# Fitting a minibinder to a Bacillus protein

One leucine on a loop of the target, a Bacillus protein annotated as "group-specific protein", gathers side chains from two helices of our 94-residue starting binder. The rest of the site mixes methionines with acidic, basic and polar residues. Every structure and binding effect described here is a computational prediction, not a measurement.

Target sequence: MQEYYFQTIEREERFFIYKNRDEYKEHRKVMESDGFEIKRNMRIEEKVNDLQELRDKYGDIEVHESEDLMGVKGTYFYRVGYYRERLVKKSATL

Starting binder: QVTFKRLRNYLLRKFEDITDDKETAKKSAEFIADMIMNKGIIKEGEKKSNARAKAEIVASESQKAVGVKLSKNDEKNLIELLSDIIKLIISLRQ

In silico complex, binder last:
Amino acid sequence: MQEYYFQTIEREERFFIYKNRDEYKEHRKVMESDGFEIKRNMRIEEKVNDLQELRDKYGDIEVHESEDLMGVKGTYFYRVGYYRERLVKKSATL
Amino acid sequence: QVTFKRLRNYLLRKFEDITDDKETAKKSAEFIADMIMNKGIIKEGEKKSNARAKAEIVASESQKAVGVKLSKNDEKNLIELLSDIIKLIISLRQ
């Protein structure tokens, strides 16, 4: 058995809860300027399960009403995950 | 049940989260909803395994038709979102 290649990749993930949509849009520009990308499929909004718990933990979070694809109404807030990767080292092993 | 109106309104909210151009967001949401619901992209008996390929076609055609170029990250996230939506529609038809 012979190793012919390896590489080491650093992955940095950062997760934010935003006060509102405007804070999200402004901060996204900052994150993108630092080389971050949104993690998945425009998952920028999250459904609120317990509004009091959310506000107790994260403070003054603005929520909004929306519908999903099935017409089910829910209360939502802005939660966004970002990532970036870089190659830290690699080798060419013959 | 996923309808044209529900899909269009859902997509409009998603596009409004990534662009400040309201007209572009409206045109994109309407074009994509029409392609998915009215133009036969999802054929009878469609397999969920085909959803990503269909999503790629829809994303590419919408950018051409509306005259918009999404960033690489936004296009990737749109394709993933559309793939999930197409899988859901396939599931509901079975």

Each round mutates the current lead, meaning the best binder so far, and is judged against it.

## Round 1: L7H+T19D

Problem: Binder L7 rests against that leucine, target L69, while the backbone of T19 hydrogen-bonds to target K25. How does L7H+T19D rate for binding?

Solution: Very harmful, by prediction, so the starting design stays. No reliable pose emerges. A polar histidine may suit L69 poorly, but the two mutations cannot be separated.

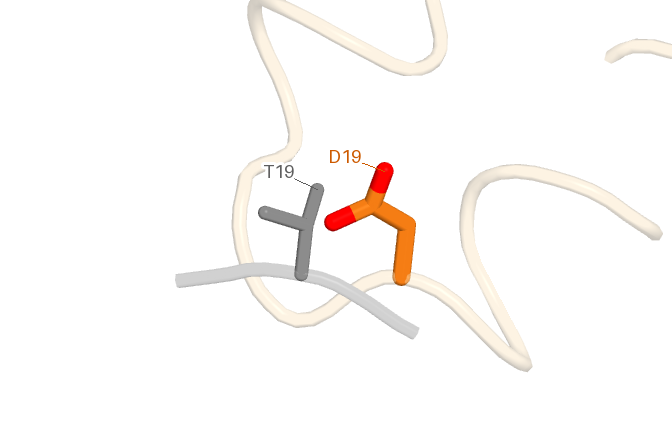
T19D, with the old side chain gray and the new one orange; target residues, blue in other close-ups, are too distant to appear. Here and below, any dashes link polar atoms that lie close in one sampled model; some don't hold up in repeat predictions, and the text doesn't count them.

## Round 2: E16D+I85F

Problem: The backbone of binder E16 hydrogen-bonds to target R21 and K25, and I85 leans on target L69. What's the binding outcome of E16D+I85F?

Solution: A predicted reduction, and the pair is dropped. The binder cannot be placed with confidence. Aspartate may weaken helix 1, or phenylalanine may crowd L69.

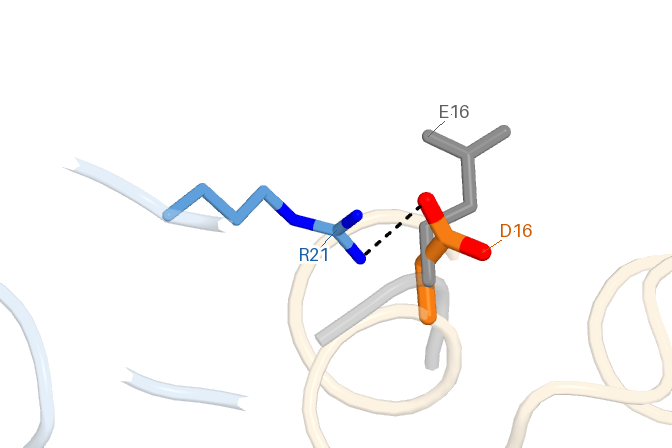
E16D beside target R21.

## Round 3: N73D+N77E

Problem: On binder helix 4, N73 touches target E37 and N77 touches target N41. Is N73D+N77E likely to strengthen binding?

Solution: No, it is predicted to be neutral, and the lead stands. D73 puts a negative charge near target E37, and E77 only grazes the target. New salt bridges, from binder K14 to target E45 and binder E16 to target R21, may compensate.

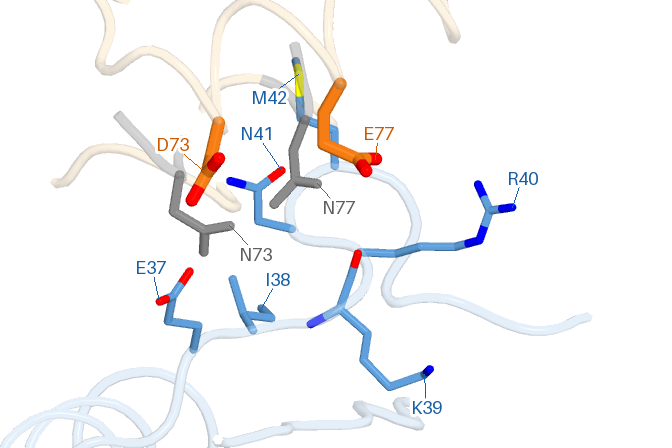
N73D+N77E along target residues E37 to M42.

## Round 4: R13Q

Problem: R13, on binder helix 1, hydrogen-bonds to target S66 and the backbone of target E67. How does R13Q rate?

Solution: Neutral, as computed, so it is not kept. Glutamine holds the S66 bond and loses the other, suggesting that neither that bond nor the positive charge is essential here.

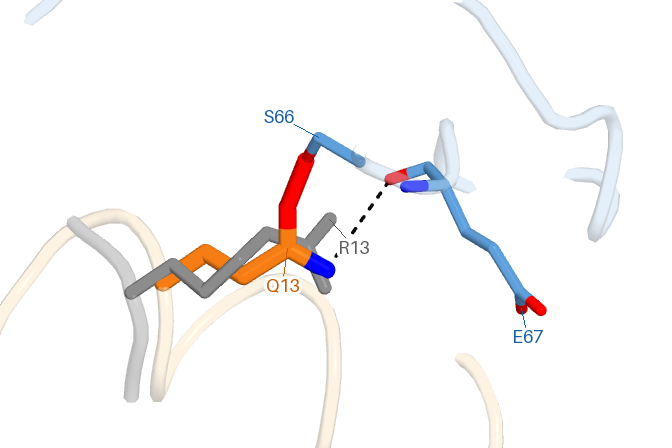
R13Q with target S66 and E67.

## Round 5: R6E+E16K

Problem: Binder R6 lies against target M70 and G71, hydrogen-bonding to the M70 backbone. Farther along helix 1, E16 bonds through its backbone to target R21 and K25. What does R6E+E16K do to binding?

Solution: It lowers predicted binding, and the lead stays. With no trustworthy pose, contacts cannot tell us which charge reversal matters.

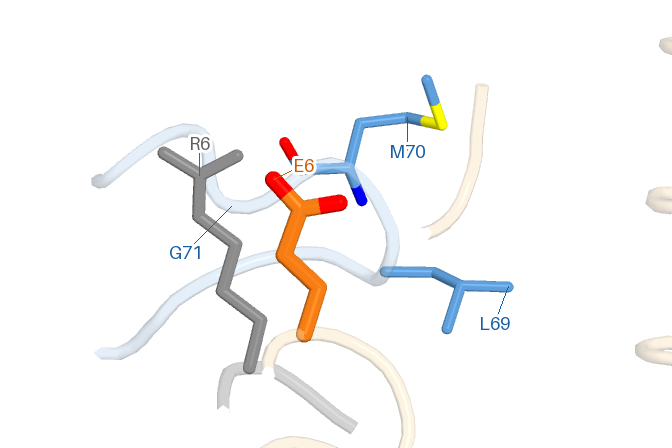
R6E beside target L69, M70 and G71.

## Round 6: R6E+E16F

Problem: Again binder R6 starts against target M70 and G71, and E16 against target R21 and K25. Is R6E+E16F likely to strengthen binding?

Solution: No, it is expected to weaken it, and is dropped. E6 scarcely reaches the target loop, F16 keeps only the backbone bond to R21, and binder D17 loses its salt bridge to target R21. Both designs carrying R6E fare worse, which casts suspicion on it without isolating it.

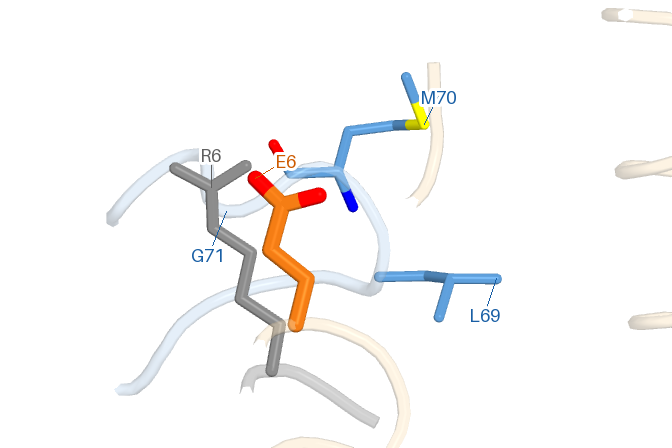
R6E and the target's L69, M70 and G71.

## Round 7: R6I+N73H

Problem: Binder R6 meets target M70 and G71, while N73 meets target E37. How does R6I+N73H rate?

Solution: Most likely neutral, the prediction says, so the lead is unchanged. I6 nestles against target L69 and G71, and H73 hydrogen-bonds to target E37 and the I38 backbone. These gains may simply balance the lost arginine contacts.

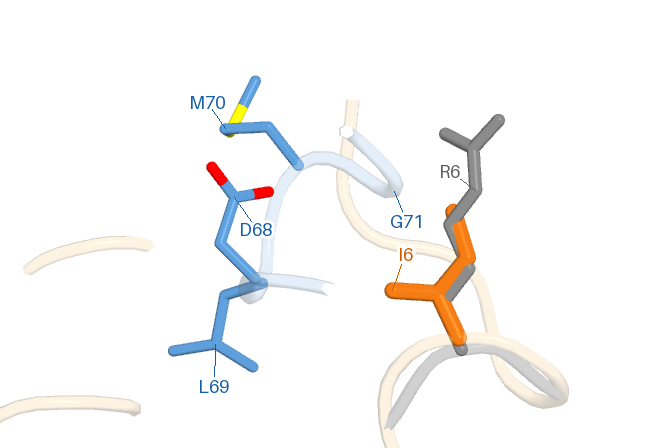
R6I alongside target D68 through G71.

## Round 8: N73W+D84P

Problem: Binder N73 touches target E37, while D84 hydrogen-bonds to target N41 and forms a salt bridge with target R43. What's the outcome of N73W+D84P?

Solution: No meaningful shift in modelled binding, and neither is kept. Both new residues lack a lasting target contact, and proline usually strains a helix. New salt bridges to target K29 and R40 might offset the losses.

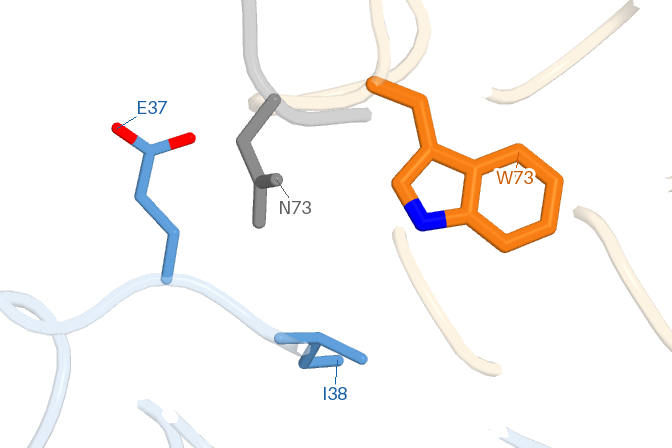
N73W near target E37 and I38.

## Round 9: D17N+N73S

Problem: Binder D17, on helix 1, forms a salt bridge with target R21 and contacts target Y24, I44 and Y78, with the target's acidic E45 close by. Binder N73 rests on target E37. Is D17N+N73S likely to strengthen binding?

Solution: Yes, predicted binding improves, and this becomes the current lead. N17 hydrogen-bonds to both R21 and E45, stays against I44, and bonds through its backbone to target Y24 and R28. S73 only brushes the target.

A neutral amide can both donate and accept hydrogen bonds, so it plausibly turns repulsion from E45 into attraction while still engaging R21. Neither mutation is tested alone, however.

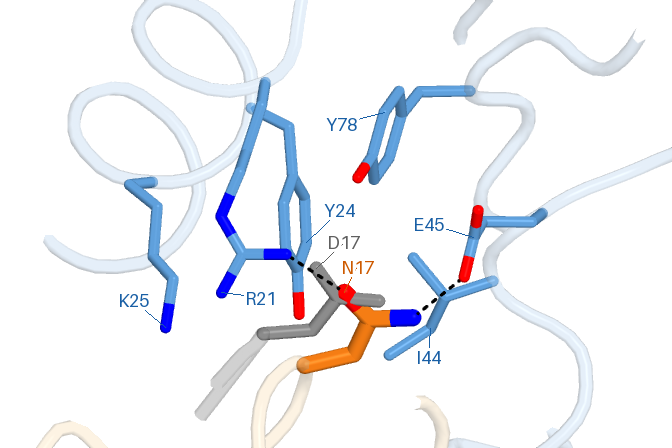
D17N among target R21, Y24, K25, I44, E45 and Y78.

## Round 10: D74L

Problem: In the current lead, D74 on binder helix 4 hydrogen-bonds to target N41. How does D74L rate?

Solution: Beneficial, by prediction, and it joins D17N+N73S in the lead. The leucine itself makes no persistent target contact, but binder N77 gains hydrogen bonds to the backbone of target I38, N41 and M42. The benefit seems indirect: replacing the aspartate may let helix 4 settle better against this loop.

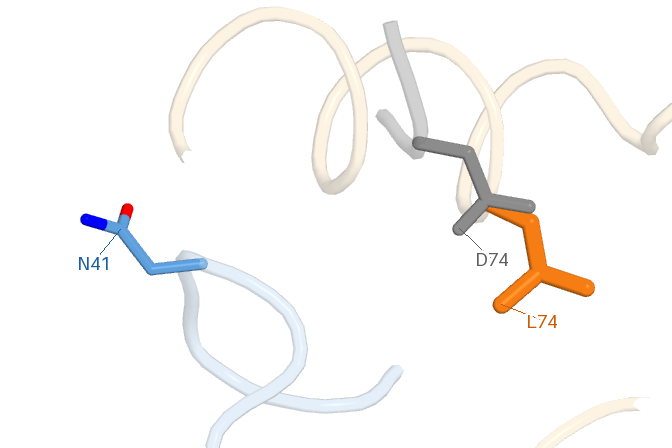
D74L near target N41.

## Round 11: N17E

Problem: The side chain of binder N17 now hydrogen-bonds to target R21, E45 and Y78. What's the binding outcome of N17E?

Solution: A large predicted reduction, so N17 stays. Glutamate forms a salt bridge with R21 and keeps most other contacts, but the E45 bond disappears, as does the bond from binder E80 to the target N41 backbone. An acid near E45 probably costs more than the salt bridge repays, consistent with round 9.

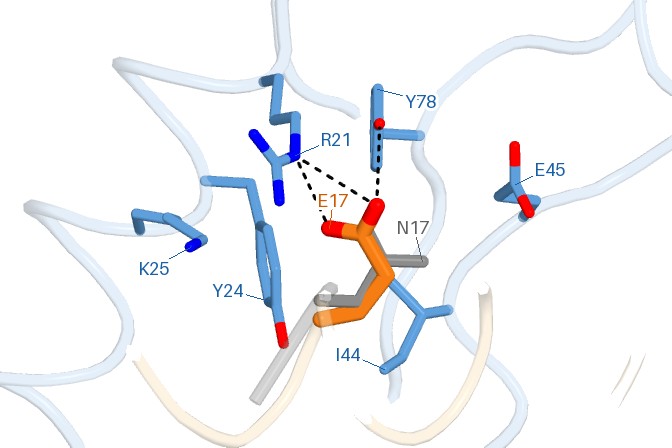
N17E among target R21, Y24, K25, I44, E45 and Y78.

## Round 12: I18A

Problem: Binder I18, at the end of helix 1, presses on target M42, and its backbone bonds to target R28. Is I18A likely to strengthen binding?

Solution: No, computed binding weakens, and I18 stays. Alanine keeps the backbone bond but no longer reaches M42, and binder N77 loses its bonds to target I38 and M42. Binder F15 and L74 pick up contact with M42, apparently without making up the difference.

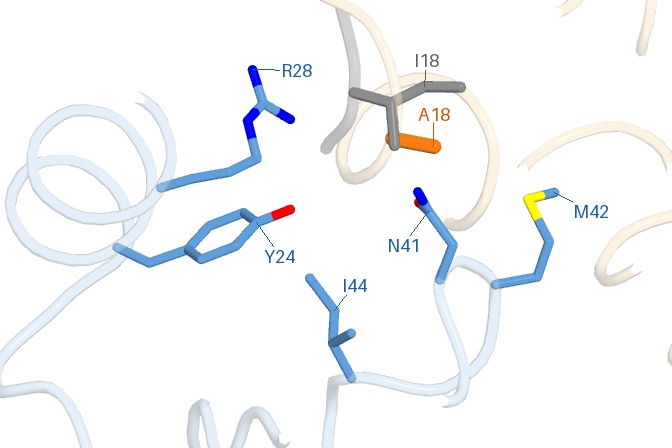
I18A with target Y24, R28, N41, M42 and I44.

## Round 13: R6K+E80R

Problem: Binder R6 holds target M70 and G71, while E80, on helix 4, sits against target N41 and bonds to its backbone. How does R6K+E80R rate?

Solution: Harmful, as modelled, so the lead holds. Lysine reproduces the arginine's contacts, whereas R80 only skims target R40 and N41. That points toward the lost N41 bond, though E80R is not tested alone.

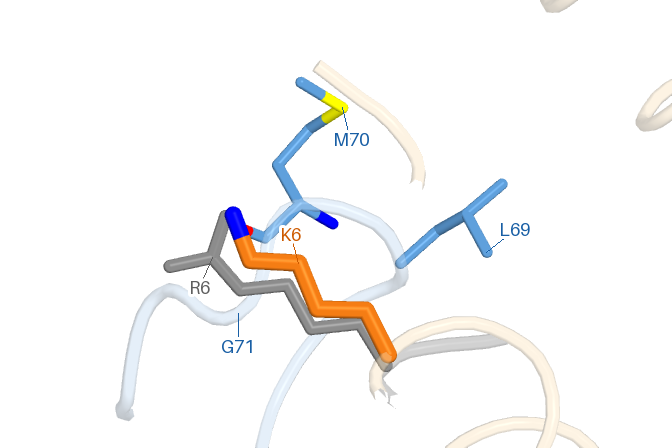
R6K beside target L69, M70 and G71.

## Round 14: Y10I

Problem: Y10, on binder helix 1, lies against target D68 and L69. What does Y10I do to binding?

Solution: No meaningful shift is predicted, and Y10 stays. Isoleucine touches the same residues, so nonpolar bulk seems sufficient without the ring or hydroxyl.

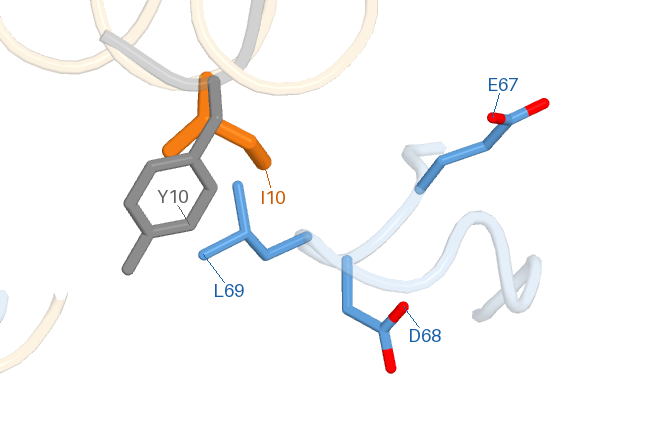
Y10I with target E67, D68 and L69.

## Round 15: K76R

Problem: K76, on binder helix 4, makes only glancing contact with target Y83. Is K76R likely to strengthen binding?

Solution: No, the prediction is neutral, and it is not carried forward. Arginine adds a salt bridge to target E37 and a hydrogen bond to Y83. Such polar contacts may gain little because they replace similar ones with water.

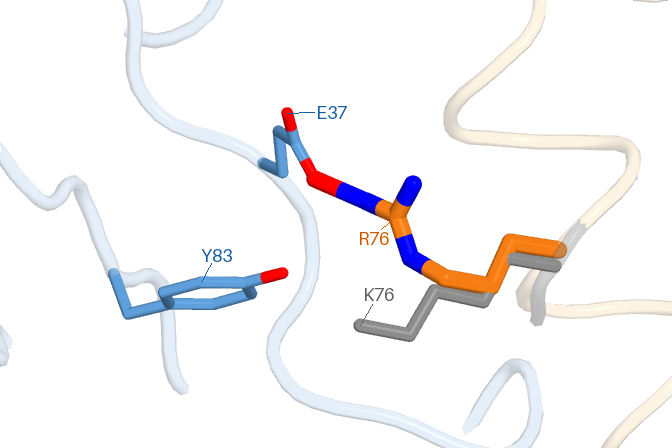
K76R with target E37 and Y83.

## Round 16: R13Y

Problem: In the current lead, binder R13 forms a salt bridge with target E45. How does R13Y rate?

Solution: Harmful to predicted binding, so R13 stays. Tyrosine lies against target E45, H64 and S66 and hydrogen-bonds to H64, while binder K14 takes over the salt bridge. These contacts do not explain the decline. Since glutamine is tolerated in round 4, the rigid ring may matter more than the lost charge.

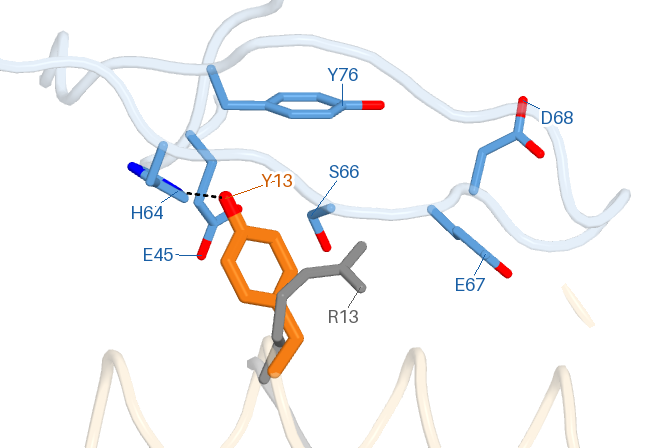
R13Y with nearby target residues, including E45, H64 and S66.

## Round 17: V2Q+D84S

Problem: V2, in the binder's opening loop, touches target L69, and D84 hydrogen-bonds to target N41. What's the outcome of V2Q+D84S?

Solution: A reduction in computed binding, and both are dropped. Q2 finds no stable partner, S84 hardly reaches N41, and binder L7 loses contact with L69. Because the round 8 design tolerates losing D84, poorer packing around L69 is the likelier cause, though unproven.

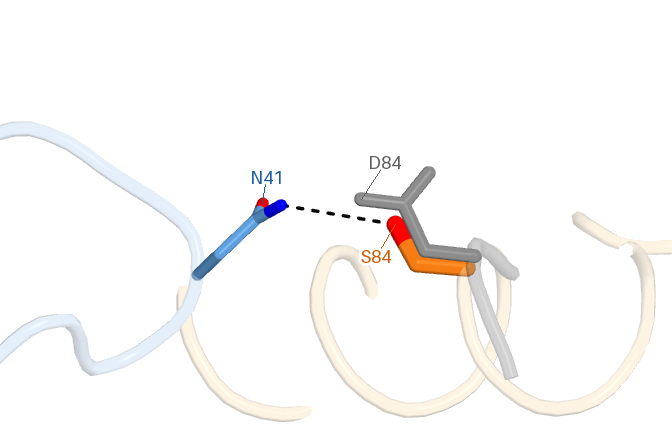
D84S near target N41.

## Round 18: R13M+I18M

Problem: Binder R13 pairs with target E45, while I18 contacts target M42 and R28. Is R13M+I18M likely to strengthen binding?

Solution: No, it is expected to be neutral, and the lead stands. Both methionines make only faint contact. New salt bridges from binder K14 to target E45 and binder E16 to target R21 may compensate, so losing I18's hold on M42 is not always costly.

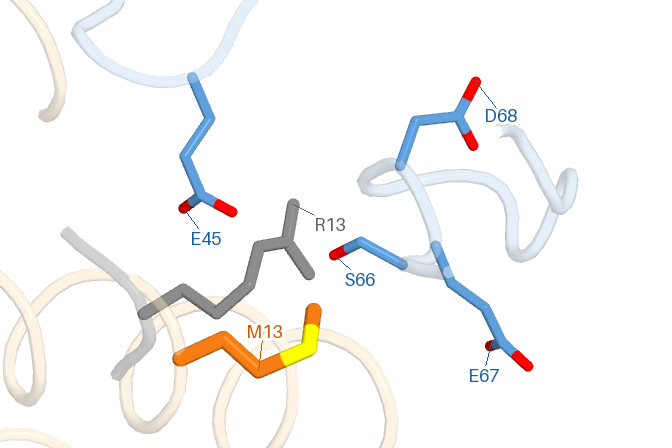
R13M with target E45, S66, E67 and D68.

## The final design

The best design is the round 10 lead, D17N+N73S+D74L. It is predicted to bind far better than the start, and its interface is modelled with confidence.

Final binder: QVTFKRLRNYLLRKFENITDDKETAKKSAEFIADMIMNKGIIKEGEKKSNARAKAEIVASESQKAVGVKLSKSLEKNLIELLSDIIKLIISLRQ

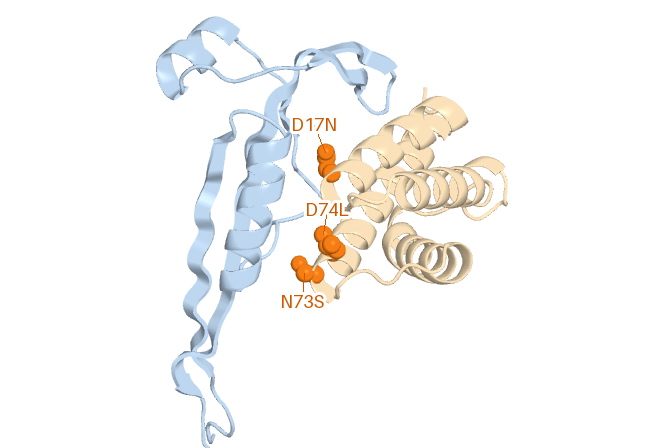
The final complex, with the target pale blue, the binder pale orange, and the side chains changed by D17N+N73S+D74L as orange spheres.

## What this target wants

The predictions favor a neutral amide at binder position 17, able to hydrogen-bond to both target R21 and E45. They also favor nonpolar cover for target L69, supplied by binder V2, L7, Y10, I85 and L88, with isoleucine an acceptable substitute at 10. Binder I18 and L78 similarly cover target M42.

Along helix 4, the favored arrangement has binder N77 and E80 hydrogen-bonding to the target backbone around N41, with leucine preferred over aspartate at 74. Position 73 appears permissive, and extra polar contacts at 76 add little.

The clearest thing to avoid is an acid at 17, followed by alanine at 18 and tyrosine at 13. On weaker evidence from paired mutations, the predictions also disfavor polar residues at 2 and 7, glutamate at 6 and arginine at 80.